Q: The target is a bacterial sulfurtransferase of the TusA family, and the binder is a nanobody.

Target sequence: MKTLKMDIRGQVCPSSLLLVLREINRQHRDLIAGHLRMVILTDNRDATGTVPEAVRNMGVDAVVEKVGGYYRITTQQLKH

Starting nanobody: EVQLVESGGGLVQAGESLRLSCAASGSTSGIFMWGWYRQPPGKQREGVAAIFSNGKTIYAESVKGRFAISKANAKNTVYLQMNSLRPEDTAVYYCKVMRPGGEYWGQGTQVTVSS

A model of the two together, with the target as the first chain:
């Protein structure tokens, strides 16, 4: 299993968030198959709602963790 | 497949308003994001606003407070209300939708703001 990290801390919305969503959508097949895990680092609270919703709409799950002064969003396969 | 048709562009003076429309047709199920992008003359296409299936909206900092995105689900149409237009808002405006594994673009509508 591969891990793809995207660090968008300090970057301007909406471009940074839209780039993350585009990349998630491009990696759709590998995320569903469990060949890829994505880790997104962001200080934008909007991303903590938007990114998990986007991946769940694709049949993938996401966990959000607050880590000090930022958020870490990690994708995982959807459980039955 | 999804077909998108933008409308509402035109020539206006600075300070005026325009409302863009994007009508979606075809297989529209599964769309989770509706967005507006723009390409200013000689520049790369940039994100302007998006609305998500949960109702969340996001905006470019340069348009916050002036532009508003909304969606009429019954009409499969997304709108961009553009108020207090500036010459730097001059661009071809594109509608985009995303669903799992796919994205679809409209052909674009020209917005020109004269000083």
């Amino acid at each position: 299993m591969k891990t793809l990290k995207m660090d968008i801390r300090g970057q301007v919305c909406p471009s940074s968030l839209l780039l993350v969503l585009r990349e998630i959508n491009r990696q759709h097949r590998d995320l569903i198959a469990g060949h890829l895990r994505m880790v997104i680092l962001t200080d934008n609270r909007d991303a903590t709602g938007t990114v998990p919703e986007a991946v769940r709409n694709m049949g993938v799950d996401a966990v959000v963790e607050k880590v000090g002064g930022y958020y870490r969003i990690t994708t995982q396969q959807l459980k039955h | 497949e999804v077909q998108l048709v933008e409308s509402g562009g035109g020539l206006v003076q600075a300070g005026e308003s325009l409302r863009l429309s994007c009508a979606a047709s075809g297989s529209t199920s599964g769309i989770f994001m509706w967005g507006w992008y723009r390409q200013p003359p000689g520049k790369q296409r940039e994100g302007v606003a998006a609305i998500f299936s949960n109702g969340k909206t996001i905006y470019a900092e340069s348009v916050k407070g002036r532009f508003a995105i909304s969606k009429a689900n019954a009409k499969n149409t997304v709108y961009l209300q553009m108020n207090s237009l500036r010459p730097e808002d001059t661009a071809v405006y594109y509608c985009k939708v995303m669903r799992p594994g796919g994205e679809y673009w409209g052909q674009g509508t020209q917005v020109t703001v004269s000083s």

A: Every verdict on binding here comes from a computed assessment of a predicted structure, not from measurement.

Q: Numbering each chain sequentially, what does P to I at position 100 of the nanobody do?

A: The variant scores level with the starting design, which remains the template. In CDR3, proline rests against target M58, and isoleucine reaches H28 as well. Elsewhere, binder F32, S53 and K56 each lose a contact, which may offset the gain.

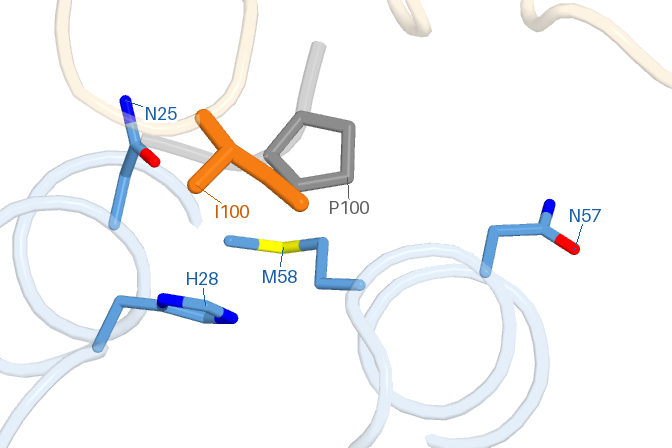
P to I at position 100, with the old side chain gray, the new one orange and target N25, H28, N57 and M58 blue. In every panel, a dashed line is a polar contact in that particular model; some don't hold up in repeat predictions, and the text doesn't count them.

Q: What about M to E at position 98 with E to Q at position 103?

A: That pair scores below the template. In CDR3, M98 lies against target R22 and N25, while E103 only grazes R22. The variant cannot be placed reliably on the target, so its contacts offer no explanation, and neither replacement can be singled out.

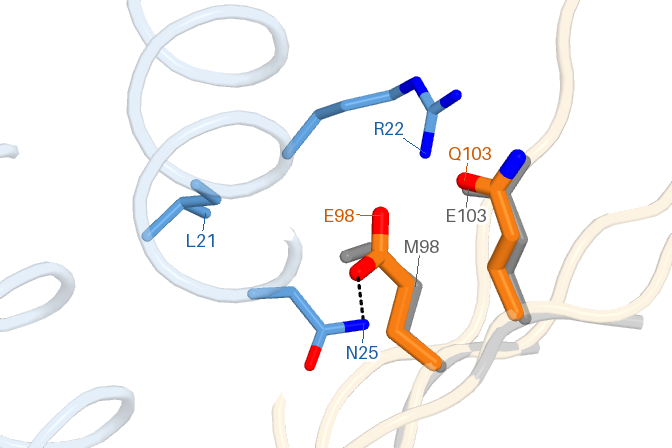
M to E at position 98 and E to Q at position 103, near target L21, R22 and N25.

Q: And F to M at position 52 with N to S at position 54?

A: This variant scores above the template and takes its place. In CDR2, F52 meets target L21 and T50, whereas methionine meets L21 and E53. Serine keeps asparagine's backbone and side-chain hydrogen bonds to target E53, and binder K56 moves its salt bridge from target D46 to E53. The slimmer side chains may together let the loop settle around that glutamate.

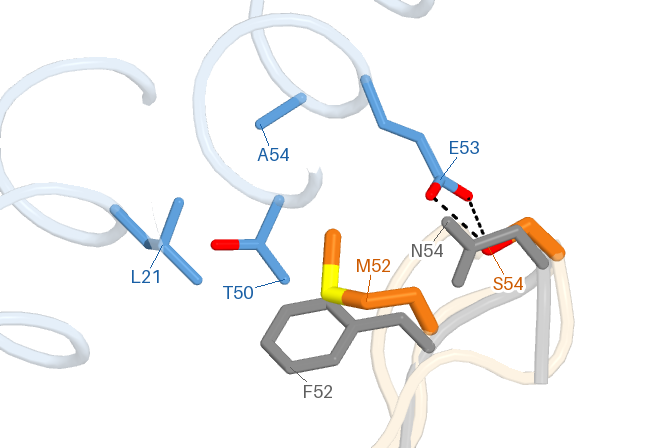
F to M at position 52 and N to S at position 54, beside target L21, T50, E53 and A54.

Q: How do M to E at position 33 and K to T at position 56 fare?

A: They score about even with the template, which stays. Binder residue 33, in CDR1, only brushes target L18 and L21 either way. Threonine gives up the lysine's salt bridge to target E53 and its close fit against G49 and T50, suggesting that this bridge is dispensable.

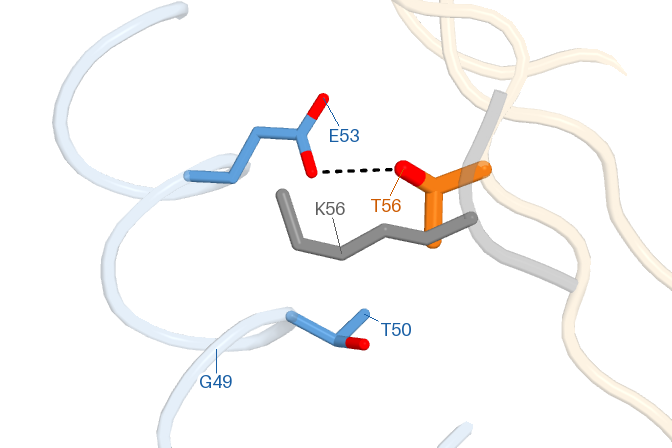
K to T at position 56, with target G49, T50 and E53.

Q: What happens with I to L at position 58, Y to K at position 59 and G to I at position 101?

A: The result scores far below the template. Beforehand, binder I58 sits against target P14, L17 and T50, Y59 skims P14, and the G101 backbone hydrogen-bonds to target N25. No trustworthy arrangement emerges for the variant, so the cause remains open.

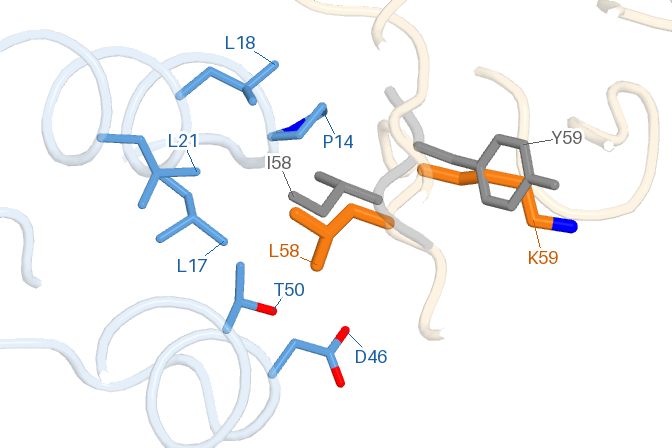
I to L at position 58 and Y to K at position 59, with target P14, L17, L18, L21, D46 and T50.

Q: What about S to R at position 53 plus G to Y at position 101?

A: Together they score below the template. Arginine trades serine's hydrogen bonds with target E53 for one with N57. Tyrosine keeps the backbone bond to target N25 and leans on H28 and R29, while binder P100 loses H28 and F32 loses N25. Either bulky side chain could be displacing useful contacts.

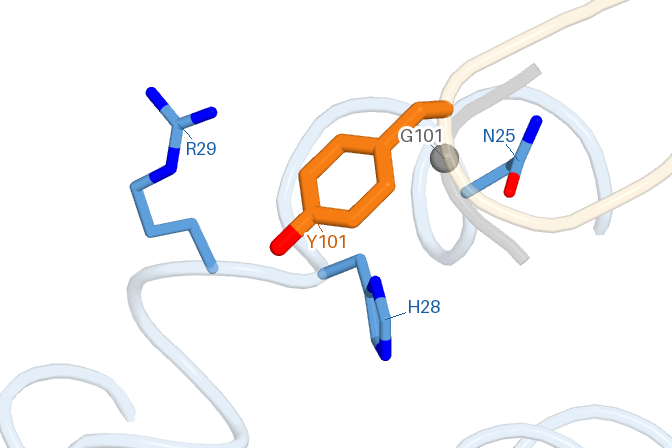
G to Y at position 101, near target N25, H28 and R29.

Q: And K to R at position 56 with G to R at position 102?

A: This scores above the template, and both replacements carry forward. Like lysine, R56 lies along target G49 and T50 and forms a salt bridge with E53. Binder residue 102 keeps its backbone bond to target N25. The only contact change is binder M98 leaving target R22, which does not explain the gain.

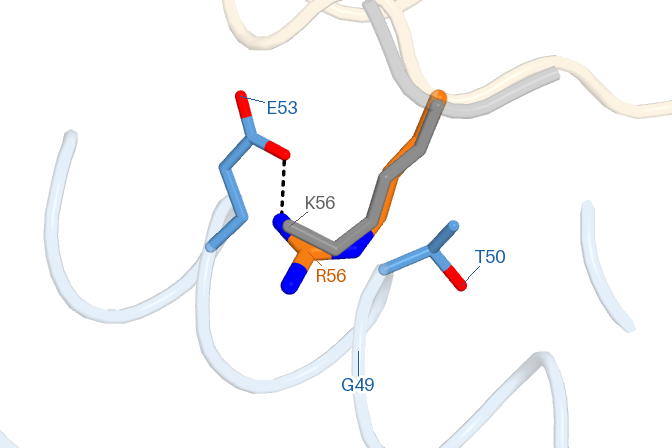
K to R at position 56, beside target G49, T50 and E53.

Q: What comes of F to T at position 32, S to V at position 54 and I to F at position 58?

A: The variant scores far below the template. F32 in CDR1 spans target N25, A54, N57 and M58, and threonine holds none of them. Valine has no hydroxyl, and binder residues 53 and 54 both lose their hydrogen bonds to target E53. F58 adds target P14 and L21 to isoleucine's contacts, but the losses plausibly outweigh that.

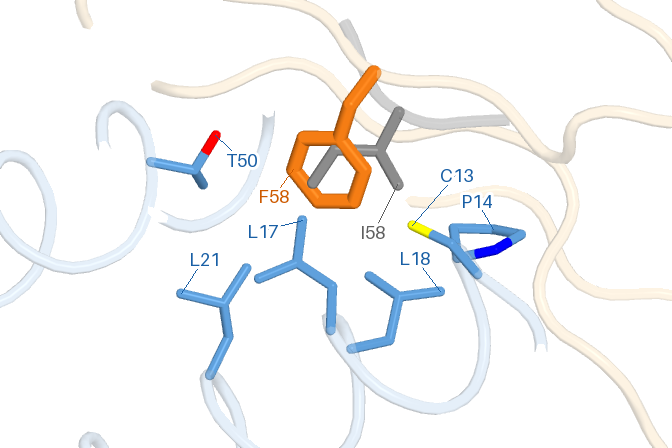
I to F at position 58, among target C13, P14, L17, L18, L21 and T50.

Q: How about S to E at position 54 with I to T at position 58?

A: It scores below the template. Glutamate keeps the backbone bond to target E53 but brings a like charge close to it. Threonine touches target P14 and L17, where isoleucine covers L17, L18 and T50. Repulsion and weaker hydrophobic cover are both reasonable suspects.

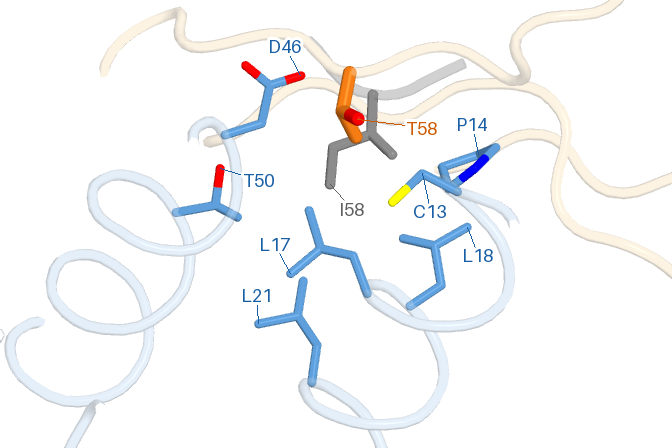
I to T at position 58, with target C13, P14, L17, L18, L21, D46 and T50.

Q: What does G to D at position 55 do alone?

A: It scores above the template and is kept. Neither residue at this CDR2 position makes lasting contact with the target, so contacts cannot account for the gain. An effect on loop shape or overall charge is possible.

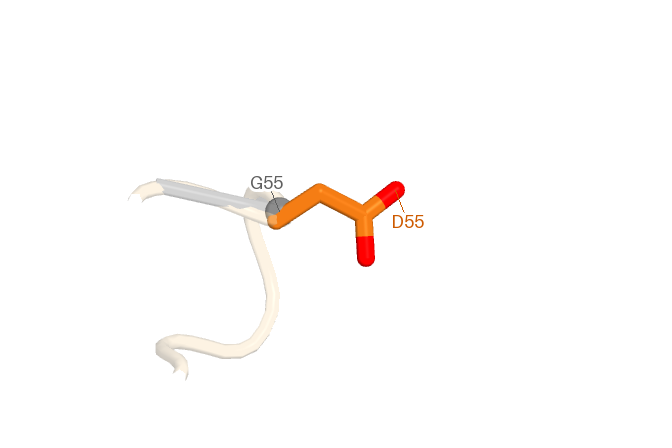
G to D at position 55, with no target residue near enough to draw.

Q: And F to L at position 32, A to Y at position 50 and P to T at position 100?

A: That combination scores far below the template. Leucine retains target A54 and N57 but loses N25 and M58, and threonine keeps target H28 while also losing M58. Tyrosine reaches target P14, L17, L18 and L21, where alanine hardly meets L18. Uncovering target M58 may be costly, though crowding by tyrosine could contribute.

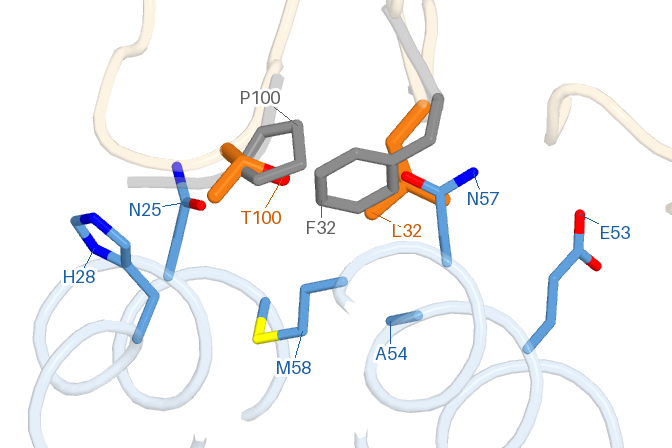
F to L at position 32 and P to T at position 100, near target N25, H28, E53, A54, N57 and M58.

Q: What about M to F at position 33, R to L at position 56 and R to Q at position 99?

A: Scoring above the template, this variant replaces it. Phenylalanine settles against target L18 and L21, where methionine only grazes L21, and binder Y37 gains contact with L18. L56 stays against target G49 and T50 without the salt bridge, and Q99 preserves the backbone bond to target N25. Better burial of the target's leucines is a plausible reason, although no replacement is isolated.

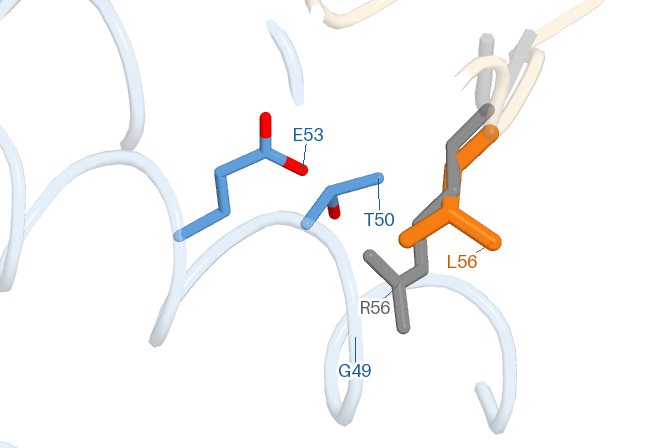
R to L at position 56, beside target G49, T50 and E53.

Q: How does Y to I at position 59 fare?

A: It scores about the same, so the template keeps tyrosine. Y59 brushes target C13 and P14, and isoleucine brushes only P14, so little appears to be at stake.

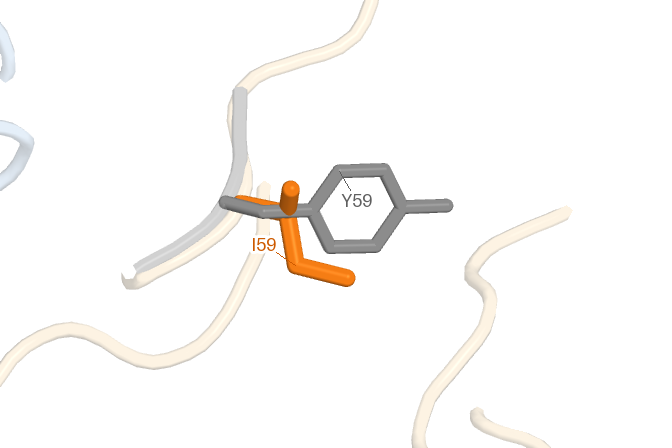
Y to I at position 59, with no target residue within drawing range.

Q: And S to A at position 54?

A: Alanine scores below the template. The backbone hydrogen bond to target E53 survives, but the side-chain bond disappears with the hydroxyl. Since this replacement comes alone, it suggests that the hydroxyl matters, and a new contact between binder M52 and target A54 does not make up for it.

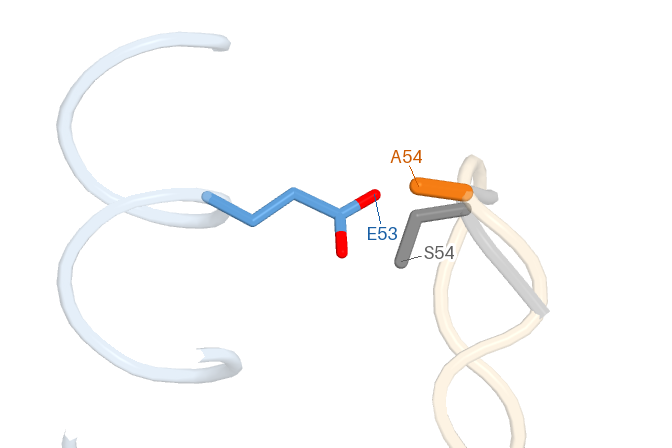
S to A at position 54, next to target E53.

Q: What happens with L to N at position 56 and K to W at position 96?

A: The pair scores far below the template. Asparagine leaves target G49 and T50 to hydrogen-bond with E53, while binder S53 loses its bonds to that glutamate and F32 loses target N25. Tryptophan presses against target L18 and R22, where lysine scarcely reaches R22. Either new interaction may pull the interface out of register.

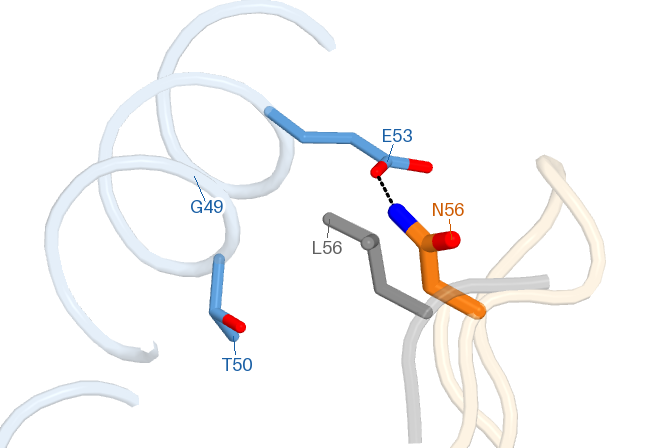
L to N at position 56, with target G49, T50 and E53.

Q: What about F to S at position 32 with M to Q at position 52?

A: This also scores far below the template. Of phenylalanine's partners, serine keeps only target N57. Glutamine preserves methionine's contacts with target T50 and E53 and adds a hydrogen bond to the T50 backbone. The missing aromatic ring looks the likelier cause, though the two are not separated.

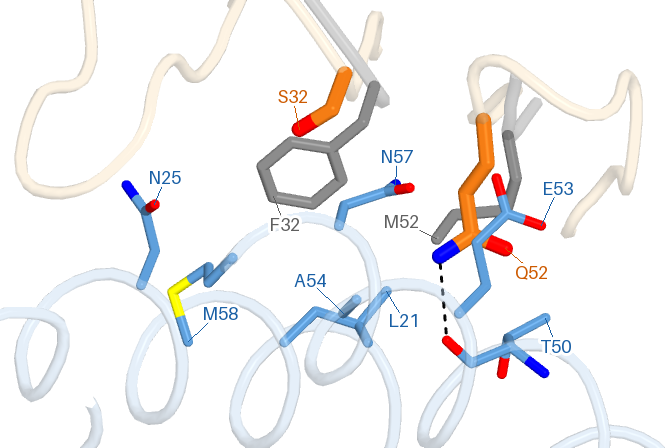
M to Q at position 52 and F to S at position 32, near target L21, N25, T50, E53, A54, N57 and M58.

Q: And S to A at position 53 with T to L at position 57?

A: The variant scores on a par with the template and is not carried forward. Alanine loses the side-chain bond to target E53 but keeps the backbone one, and binder residue 57 only skims target D46 either way. The hydroxyl seems less important at binder position 53 than at 54.

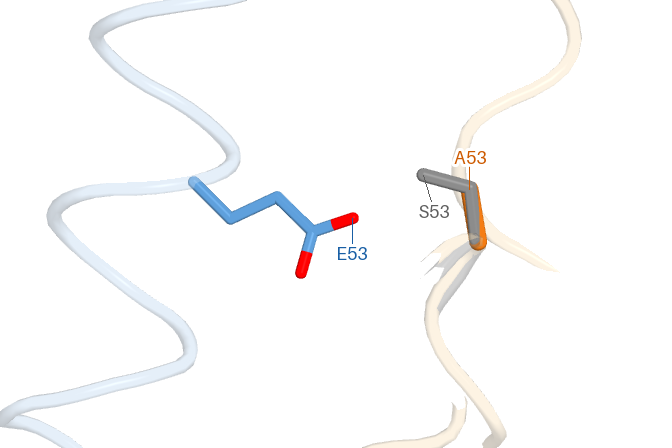
S to A at position 53, next to target E53.

Q: How do M to G at position 52 and G to Y at position 101 fare?

A: They score far below the template. There, M52 rests on target T50 and E53, and the G101 backbone bonds to target N25. The variant has no dependable predicted placement, so lost packing, a looser CDR2 and crowding by tyrosine are only guesses.

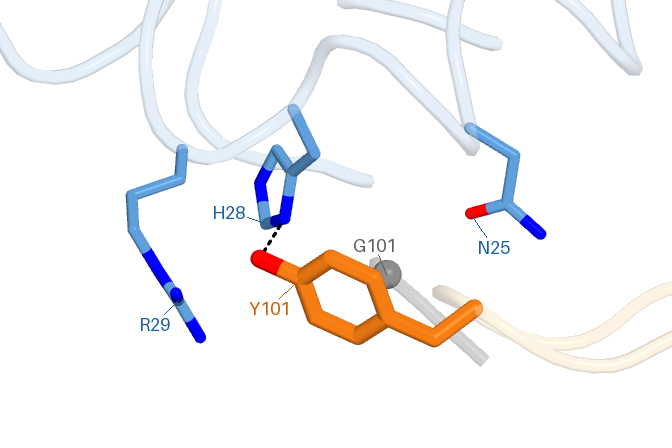
G to Y at position 101, with target N25, H28 and R29.

Q: Which design comes out best overall?

A: The current template, which scores far above the start and has a confidently predicted interface. It carries the replacements F33, M52, S54, D55, L56, Q99 and R102.

Its sequence is: EVQLVESGGGLVQAGESLRLSCAASGSTSGIFFWGWYRQPPGKQREGVAAIMSSDLTIYAESVKGRFAISKANAKNTVYLQMNSLRPEDTAVYYCKVMQPGREYWGQGTQVTVSS

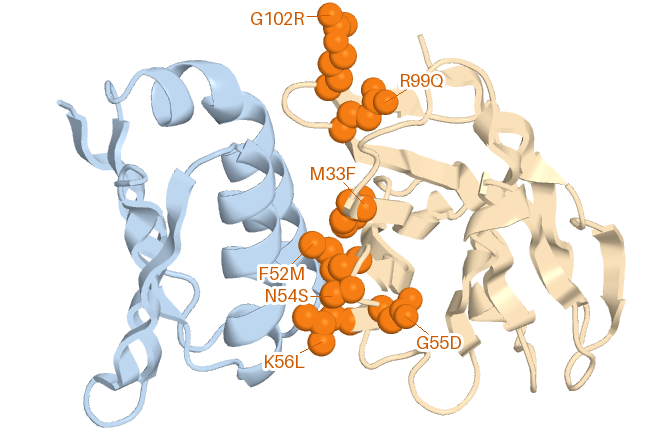
The whole final complex, with the target pale blue, the binder pale orange and side chains that differ from the start as orange spheres.

Q: What does this target want from a binder?

A: The predictions favor hydrophobic cover around two polar anchors, target E53 and N25. E53 takes hydrogen bonds from binder positions 53 and 54, with serine preferred over alanine at 54. N25 is held by the CDR3 backbone at 99, 101 and 102, where 99 and 102 tolerate different side chains.

For the cover, they favor binder F32 across target N25, A54, N57 and M58, and F33 over target L18 and L21, supported by binder Y37 and M98. Nonpolar M52, L56 and I58 of the binder surround target T50, with I58 extending to P14 and L17. A salt bridge from binder position 56 appears optional, and aspartate at 55 helps for reasons the contacts leave unclear.

The predictions argue against shrinking binder F32, putting an acid at 54, stripping the side chain from 52, or replacing I58 or G101 with the residues tried, though these warnings all come from combined replacements. They also suggest that added contacts are a poor trade when the phenylalanine's reach or the hydrogen bonds to target E53 are lost.